The binder covered a mostly helical surface of chorismate mutase from Pseudomonadota, where acidic and basic side chains were interspersed with a few hydrophobic ones. The structures and outcomes described here were all computed, and no binding was measured.

Target sequence: MTKPPAKPATPASCRDLDEVRAHIDRLDAEIVALMAERSGYVGEAARFKPSREGVVDRARIEDIITNMRFRAQELGLEPDIAEAVFRRMIDAFIKFEKNEFDRLHEGD

Starting minibinder: MKKRKKLTEEQIVEELKAFAKRFYKYIKEEAKEKGPEYVNVEKDFEKKLEKALKNINLPEEEIKKIIEKYGIEDYLNKELNKAKEVKELLKELQ

The binder's N-terminal loop lay against target Glu74, its first helix ran from target Gln73 past Arg69 to Arg58, and its second helix faced target Asp63, Asn67 and Phe70. Each variant was built on and compared with the running best, initially the starting design. All replacements were in the binder; below, positions from 58 upward belong to the target unless stated otherwise.

The first variant changed tyrosine 26 to histidine and lysine 48 to glutamate, and computed binding went down sharply. No reliable complex was predicted. Tyr26, in the first helix, had rested on target Arg58, Ala59 and Glu62, while Lys48, in the second, had formed a salt bridge with Asp63. A smaller ring and an acid facing an acid were both plausible causes.

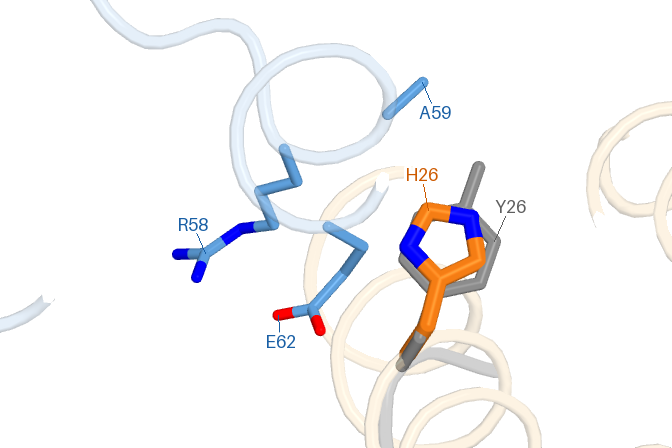
Tyrosine 26 to histidine, overlaid on the earlier pose near target Arg58, Ala59 and Glu62, with the old side chain gray, the new one orange and target residues blue. Only one of the repeated predictions is pictured each time, with dashes for its possible hydrogen bonds; only those that persist from model to model count as bonds in the text.

Lysine 5 to proline, glutamine 11 to leucine and arginine 22 to isoleucine together sent computed binding far down, leaving the binder's placement uncertain. Lys5 had made a backbone hydrogen bond with target Glu74, and the side chains of Gln11 and Arg22 had hydrogen-bonded to Gln73 and Thr66, respectively. Proline lacks a backbone NH, and neither hydrocarbon side chain can form hydrogen bonds.

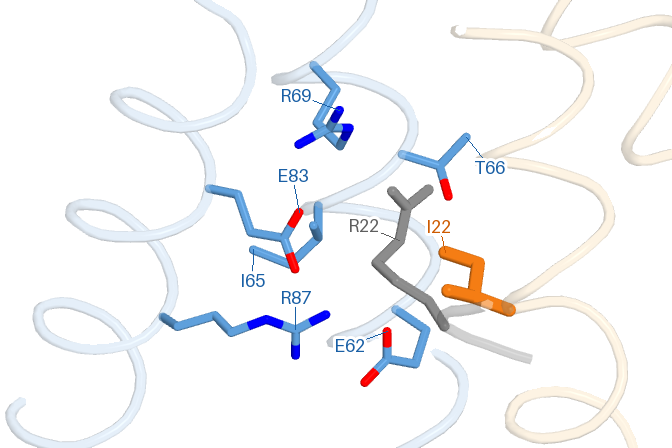
Arginine 22 to isoleucine near target Glu62, Ile65, Thr66 and Arg69.

With glutamate 14 to lysine, alanine 18 to isoleucine and lysine 48 to arginine, computed binding went up. Ile18, in the first helix, packed against target Arg69, which alanine had only grazed. Arg48 gave up contact with Ala59 but kept the Asp63 salt bridge and added packing there, whereas position 14 lost its hydrogen bond to Gln73. The extra packing may have outweighed that loss. All three replacements entered the running best.

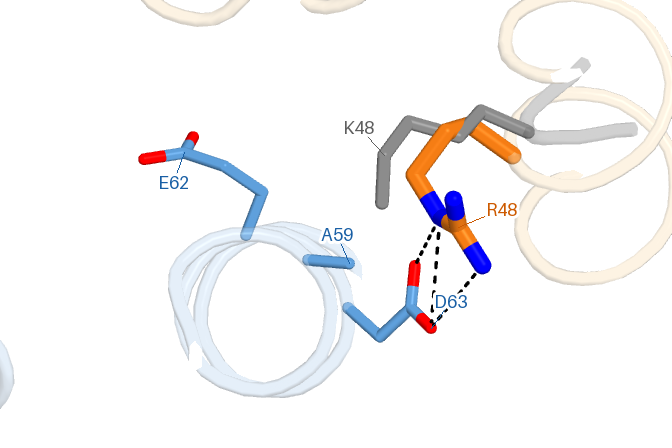
Lysine 48 to arginine beside target Ala59, Glu62 and Asp63.

Computed binding went down when glutamate 29 to isoleucine was paired with glutamate 30 to phenylalanine. Both first-helix glutamates had lain against target Arg58. Ile29 stayed in contact but Phe30 did not, and removing two negative charges near an arginine probably cost some attraction.

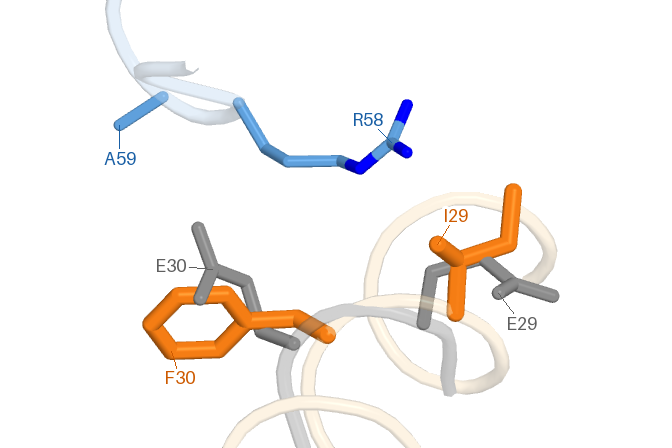
Glutamate 29 to isoleucine and glutamate 30 to phenylalanine near target Arg58 and Ala59.

The next variant combined arginine 22 to tyrosine, glutamate 30 to arginine and glutamate 33 to isoleucine. Computed binding went down steeply, with no dependable pose. Tyrosine could not reproduce the salt bridge from Arg22 to target Glu62. The other replacements put a positive charge near Arg58 and removed its salt bridge with Glu33.

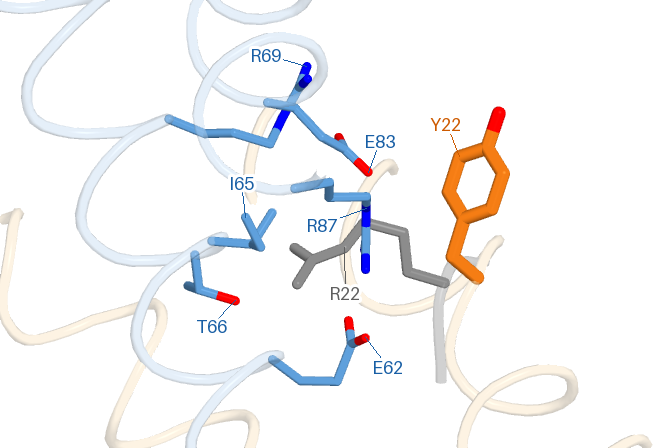
Arginine 22 to tyrosine, overlaid on the earlier pose near target Glu62, Ile65 and Thr66.

Isoleucine 18 to tyrosine, lysine 51 to arginine and isoleucine 56 to tyrosine brought computed binding down heavily. Tyr18 kept the packing on target Arg69 and added a hydrogen bond to Glu83, while Arg51 and Tyr56 still met Asp63 and Phe70, respectively. However, Gln11 lost its hold on Gln73 and Glu15 left Pro79, suggesting that the bulkier side chains had shifted the first helix.

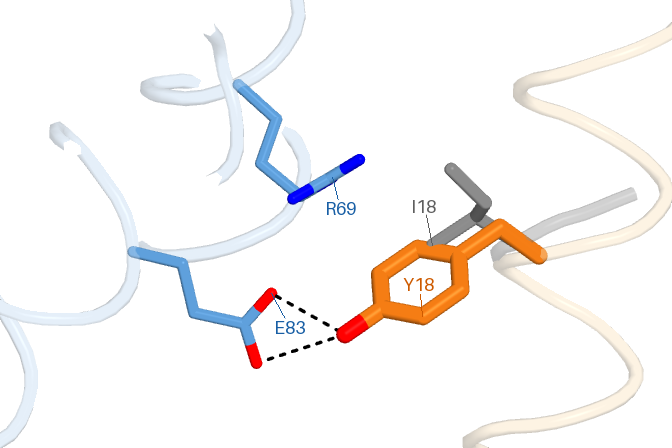
Isoleucine 18 to tyrosine beside target Arg69 and Glu83.

For lysine 5 to phenylalanine, isoleucine 18 to valine and glutamate 29 to leucine, computed binding went down. Phe5 kept the backbone bond to target Glu74 and added packing, Val18 still touched Arg69, and Leu29 still touched Arg58. The contacts did not explain the decline.

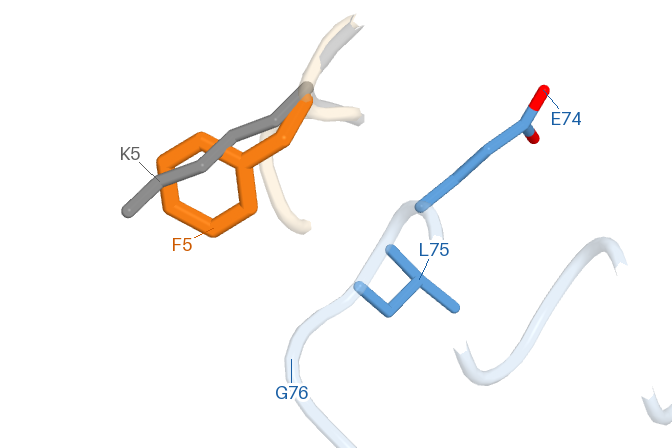
Lysine 5 to phenylalanine near target Glu74, Leu75 and Gly76.

Arginine 22 to tryptophan with glutamate 30 to proline drove computed binding well down, and the model could not place the binder with confidence. A rigid, neutral ring replaced the flexible arginine that had reached target Glu62, Ile65 and Thr66. Proline removed the acid beside Arg58 and may also have distorted the first helix.

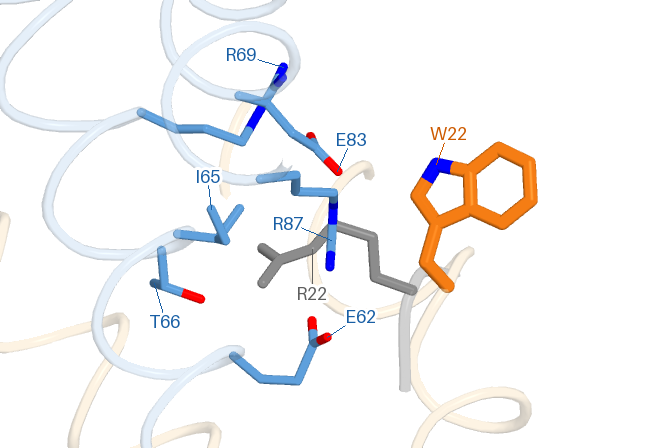
Arginine 22 to tryptophan, overlaid on the earlier pose near target Glu62, Ile65 and Thr66.

After tyrosine 26 to lysine and asparagine 55 to aspartate, computed binding went down markedly and no trustworthy pose emerged. Lysine exchanged the ring lying on target Arg58 for a like charge. Asn55, in the second helix, had packed against Asn67 and Phe70, where a charged group may have been costly to bury.

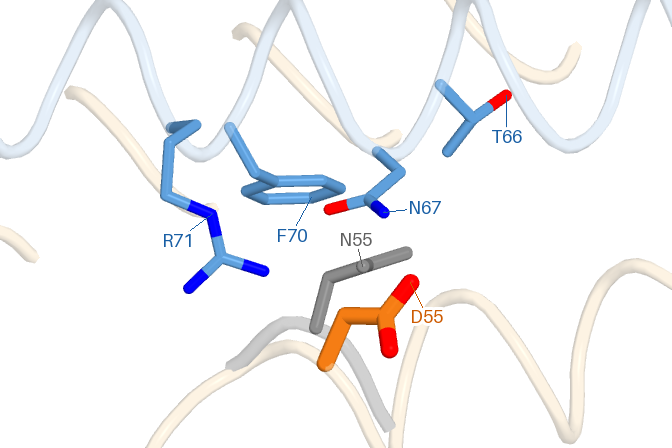
Asparagine 55 to aspartate, overlaid on the earlier pose near target Asn67 and Phe70.

Glutamate 33 to isoleucine was then combined with isoleucine 67 to phenylalanine in the binder's third helix, and computed binding went up. Position 33 traded its salt bridge with target Arg58 for packing against that residue, so the earlier decline with Ile33 probably arose from its companion replacements. Binder position 67 made no lasting target contact before or after, and any contribution from it was presumably indirect. Both replacements were carried into the running best.

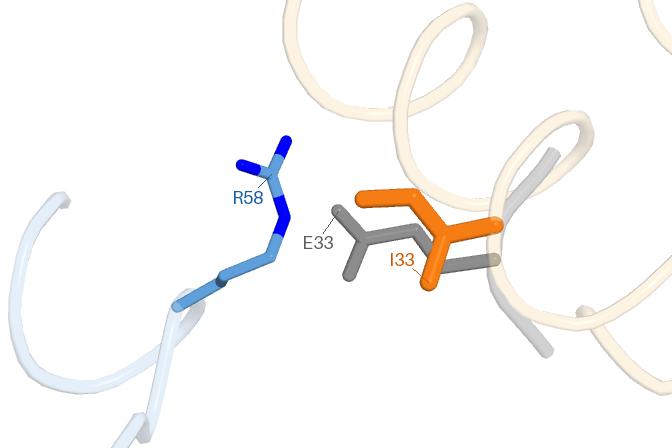
Glutamate 33 to isoleucine beside target Arg58.

Computed binding went down substantially with isoleucine 18 to lysine, glutamate 30 to asparagine and isoleucine 56 to valine. Lys18 replaced packing on target Arg69 with a nearby like charge, and Asn30 lost the salt bridge that Glu30 now made with Arg58. Val56 remained on Phe70. Arg22 also lost bonds to Glu83 and the Glu62 backbone, so poorer charge matching along the helix was a likely cause.

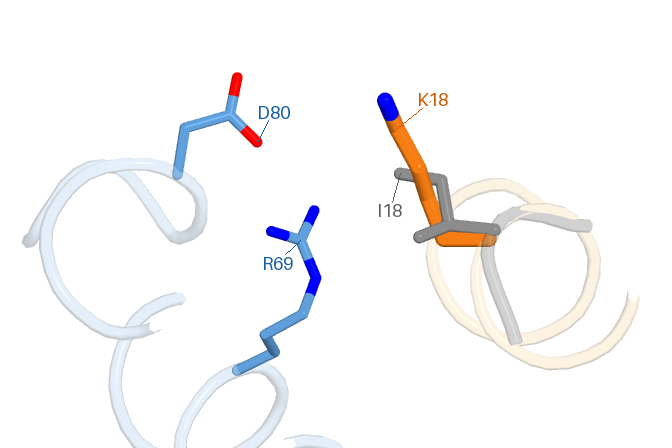
Isoleucine 18 to lysine near target Arg69 and Asp80.

A variant carrying arginine 22 to histidine, tyrosine 26 to methionine and lysine 51 to histidine saw computed binding go down. His22 hydrogen-bonded to target Glu83 but no longer reached Glu62, Ile65 or Thr66. Met26 kept all the tyrosine's partners, and His51 exchanged the Asp63 salt bridge for packing and a hydrogen bond to Asn67. The neutral contacts apparently did not make up for the lost charge pairs.

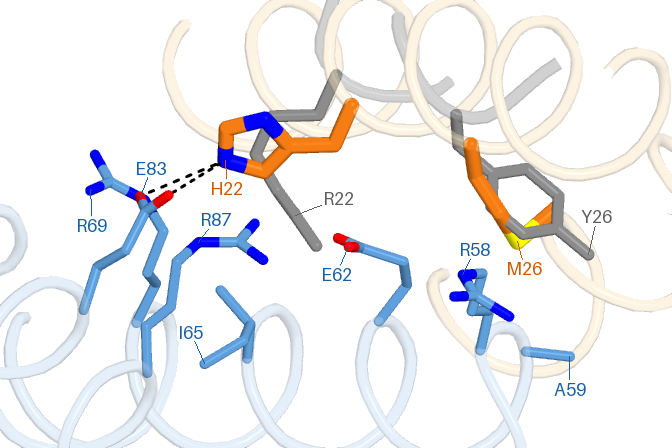
Arginine 22 to histidine and tyrosine 26 to methionine near target Arg58, Glu62, Ile65 and Glu83.

Lysine 14 to asparagine and isoleucine 18 to glutamate took computed binding down. Position 14 lost only marginal contacts. Glu18 packed on target Arg69 without forming a salt bridge and lay close to Glu83, while Arg22 lost its bond to the Glu62 backbone. With both a base and an acid nearby, position 18 seemed ill suited to either charge.

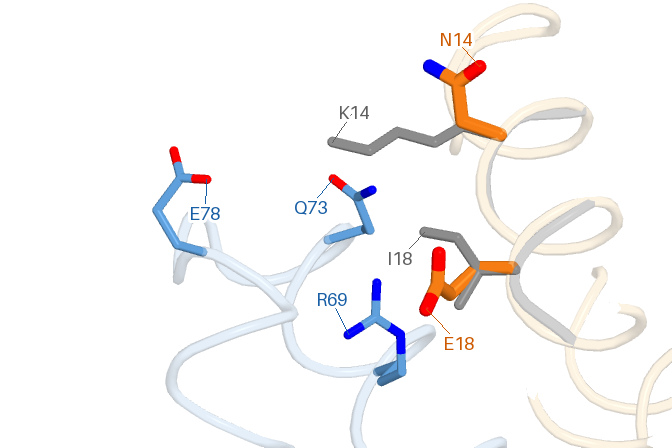
Isoleucine 18 to glutamate and lysine 14 to asparagine near target Arg69, Gln73 and Glu78.

When lysine 5 to arginine, tyrosine 26 to threonine and lysine 51 to glutamate were introduced, computed binding went a long way down. Arg5 added packing on target Glu74 and Gly76, but the short Thr26 scarcely reached Arg58 and Glu62. Glu51 gained a hydrogen bond to Asn67 while losing the Asp63 salt bridge, and Ile18 came away from Arg69. The gains in the loop seemingly could not offset the losses along the helices.

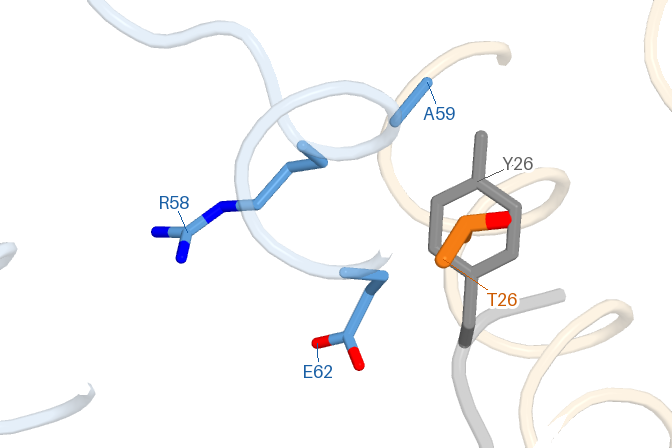
Tyrosine 26 to threonine near target Arg58, Ala59 and Glu62.

Leucine 7 to arginine, glutamine 11 to threonine and isoleucine 33 to leucine followed, and computed binding went down sharply, without a credible pose. Leu7 had nestled against target Phe70, Gln73 and Glu74, a snug site that may not have tolerated a charge. Threonine was possibly too short to keep the Gln11 bond to Gln73, while the change beside Arg58 was conservative.

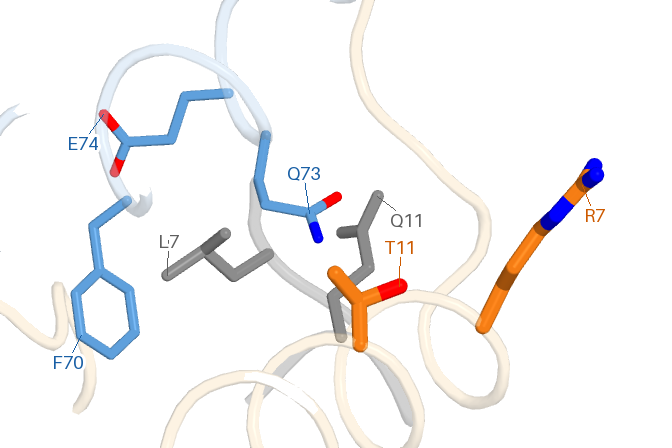
Leucine 7 to arginine and glutamine 11 to threonine, overlaid on the earlier pose near target Phe70, Gln73 and Glu74.

Computed binding went down severely on changing glutamate 15 to leucine and alanine 52 to lysine. The complex was no longer reliably predicted. Leucine could supply neither the Glu15 salt bridge to target Arg69 nor its hydrogen bond to Gln73. Ala52, in the second helix, had just brushed Thr66 and Phe70, where lysine may have lacked room.

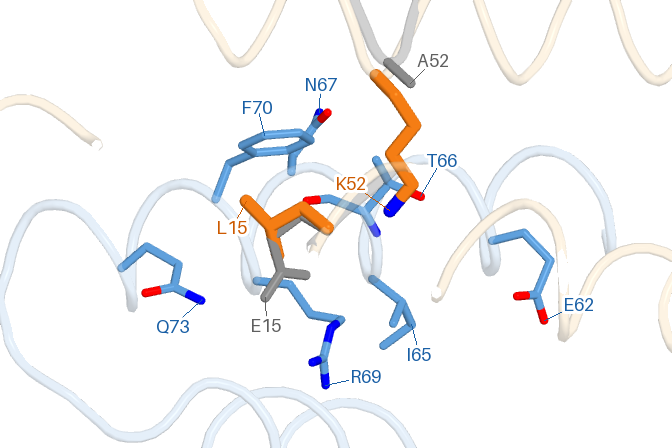
Glutamate 15 to leucine and alanine 52 to lysine, overlaid on the earlier pose near target Thr66, Arg69, Phe70 and Gln73.

Pairing glutamate 30 to lysine with lysine 51 to alanine pushed computed binding far down. The salt bridges to target Arg58 and Asp63 both disappeared, and the new side chains hardly met those residues. Arg22 also let go of Ile65 and Glu83, consistent with a wider loosening.

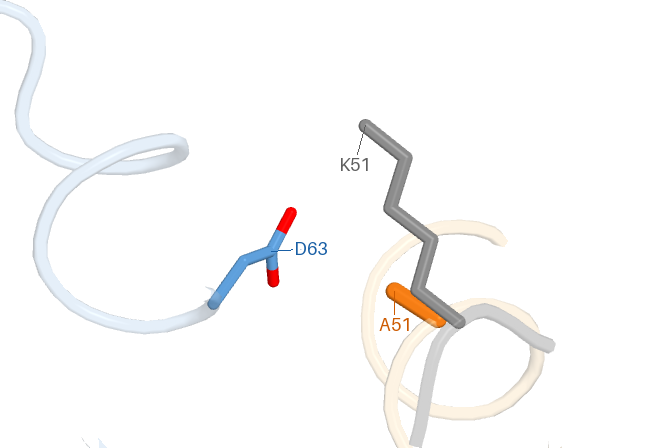
Lysine 51 to alanine near target Asp63.

With lysine 2 to asparagine and arginine 22 to lysine, computed binding went down greatly. Asn2 lost the loop's hydrogen bond to the backbone of target Leu75. Lys22 kept the Glu83 salt bridge but none of the contacts with Glu62, Ile65 or Thr66, suggesting that positive charge alone could not substitute for arginine's reach and branched hydrogen-bonding group.

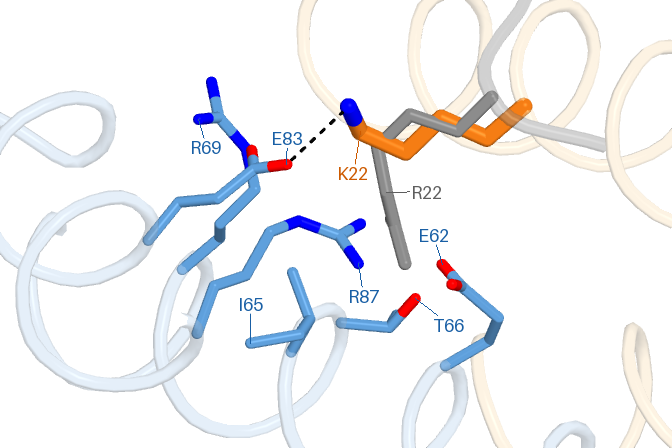
Arginine 22 to lysine near target Glu62, Ile65, Thr66 and Glu83.

Lysine 2 to serine and arginine 48 to glutamate sent computed binding steeply down. Ser2 made no persistent target contact, losing the bond to Leu75. Glu48 turned a salt bridge with target Asp63 into an encounter between like charges, which was probably repulsive.

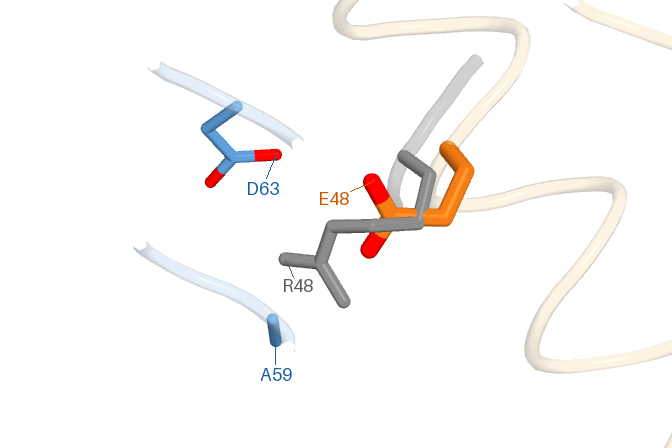
Arginine 48 to glutamate near target Ala59 and Asp63.

The best design overall was the tenth variant, which carried Lys14, Ile18, Ile33, Arg48 and binder Phe67. Its interface was predicted with confidence, and its computed binding was far above that of the starting design.

Final sequence: MKKRKKLTEEQIVKELKIFAKRFYKYIKEEAKIKGPEYVNVEKDFEKRLEKALKNINLPEEEIKKIFEKYGIEDYLNKELNKAKEVKELLKELQ

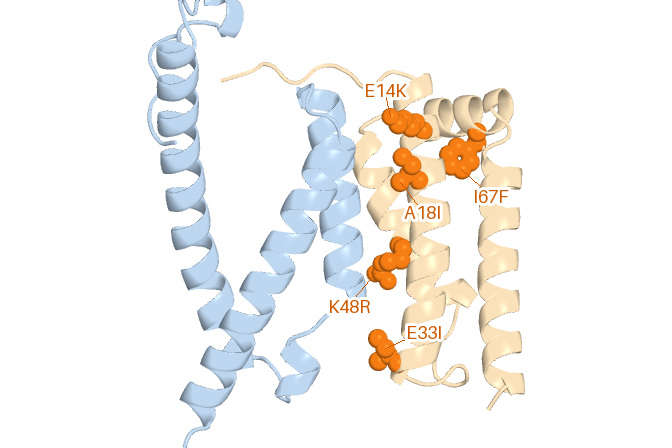
The whole final complex, with the target pale blue, the binder pale orange and the side chains that differ from the start as orange spheres.

Because replacements were never tested singly, the preference at each position remained an inference. The predictions favored a binder that matched the target's charges: glutamates at 15 and 30 for target Arg69 and Arg58, arginine at 48 and lysine at 51 for Asp63, and arginine at 22 to span Glu62, Ile65, Thr66 and Glu83. They favored hydrophobic or aromatic packing alongside these pairs, with Ile18 on target Arg69, Tyr26 and Ile33 on Arg58, and Leu7 and Ile56 on Phe70. Hydrogen bonds from Lys2, Gln11 and Asn55 to target Leu75, Gln73 and Asn67, respectively, completed the interface. They disfavored acids facing Asp63, loss of the acid at 30, charge or a bulky ring at 18, short side chains at 26, and every substitute tried for Arg22.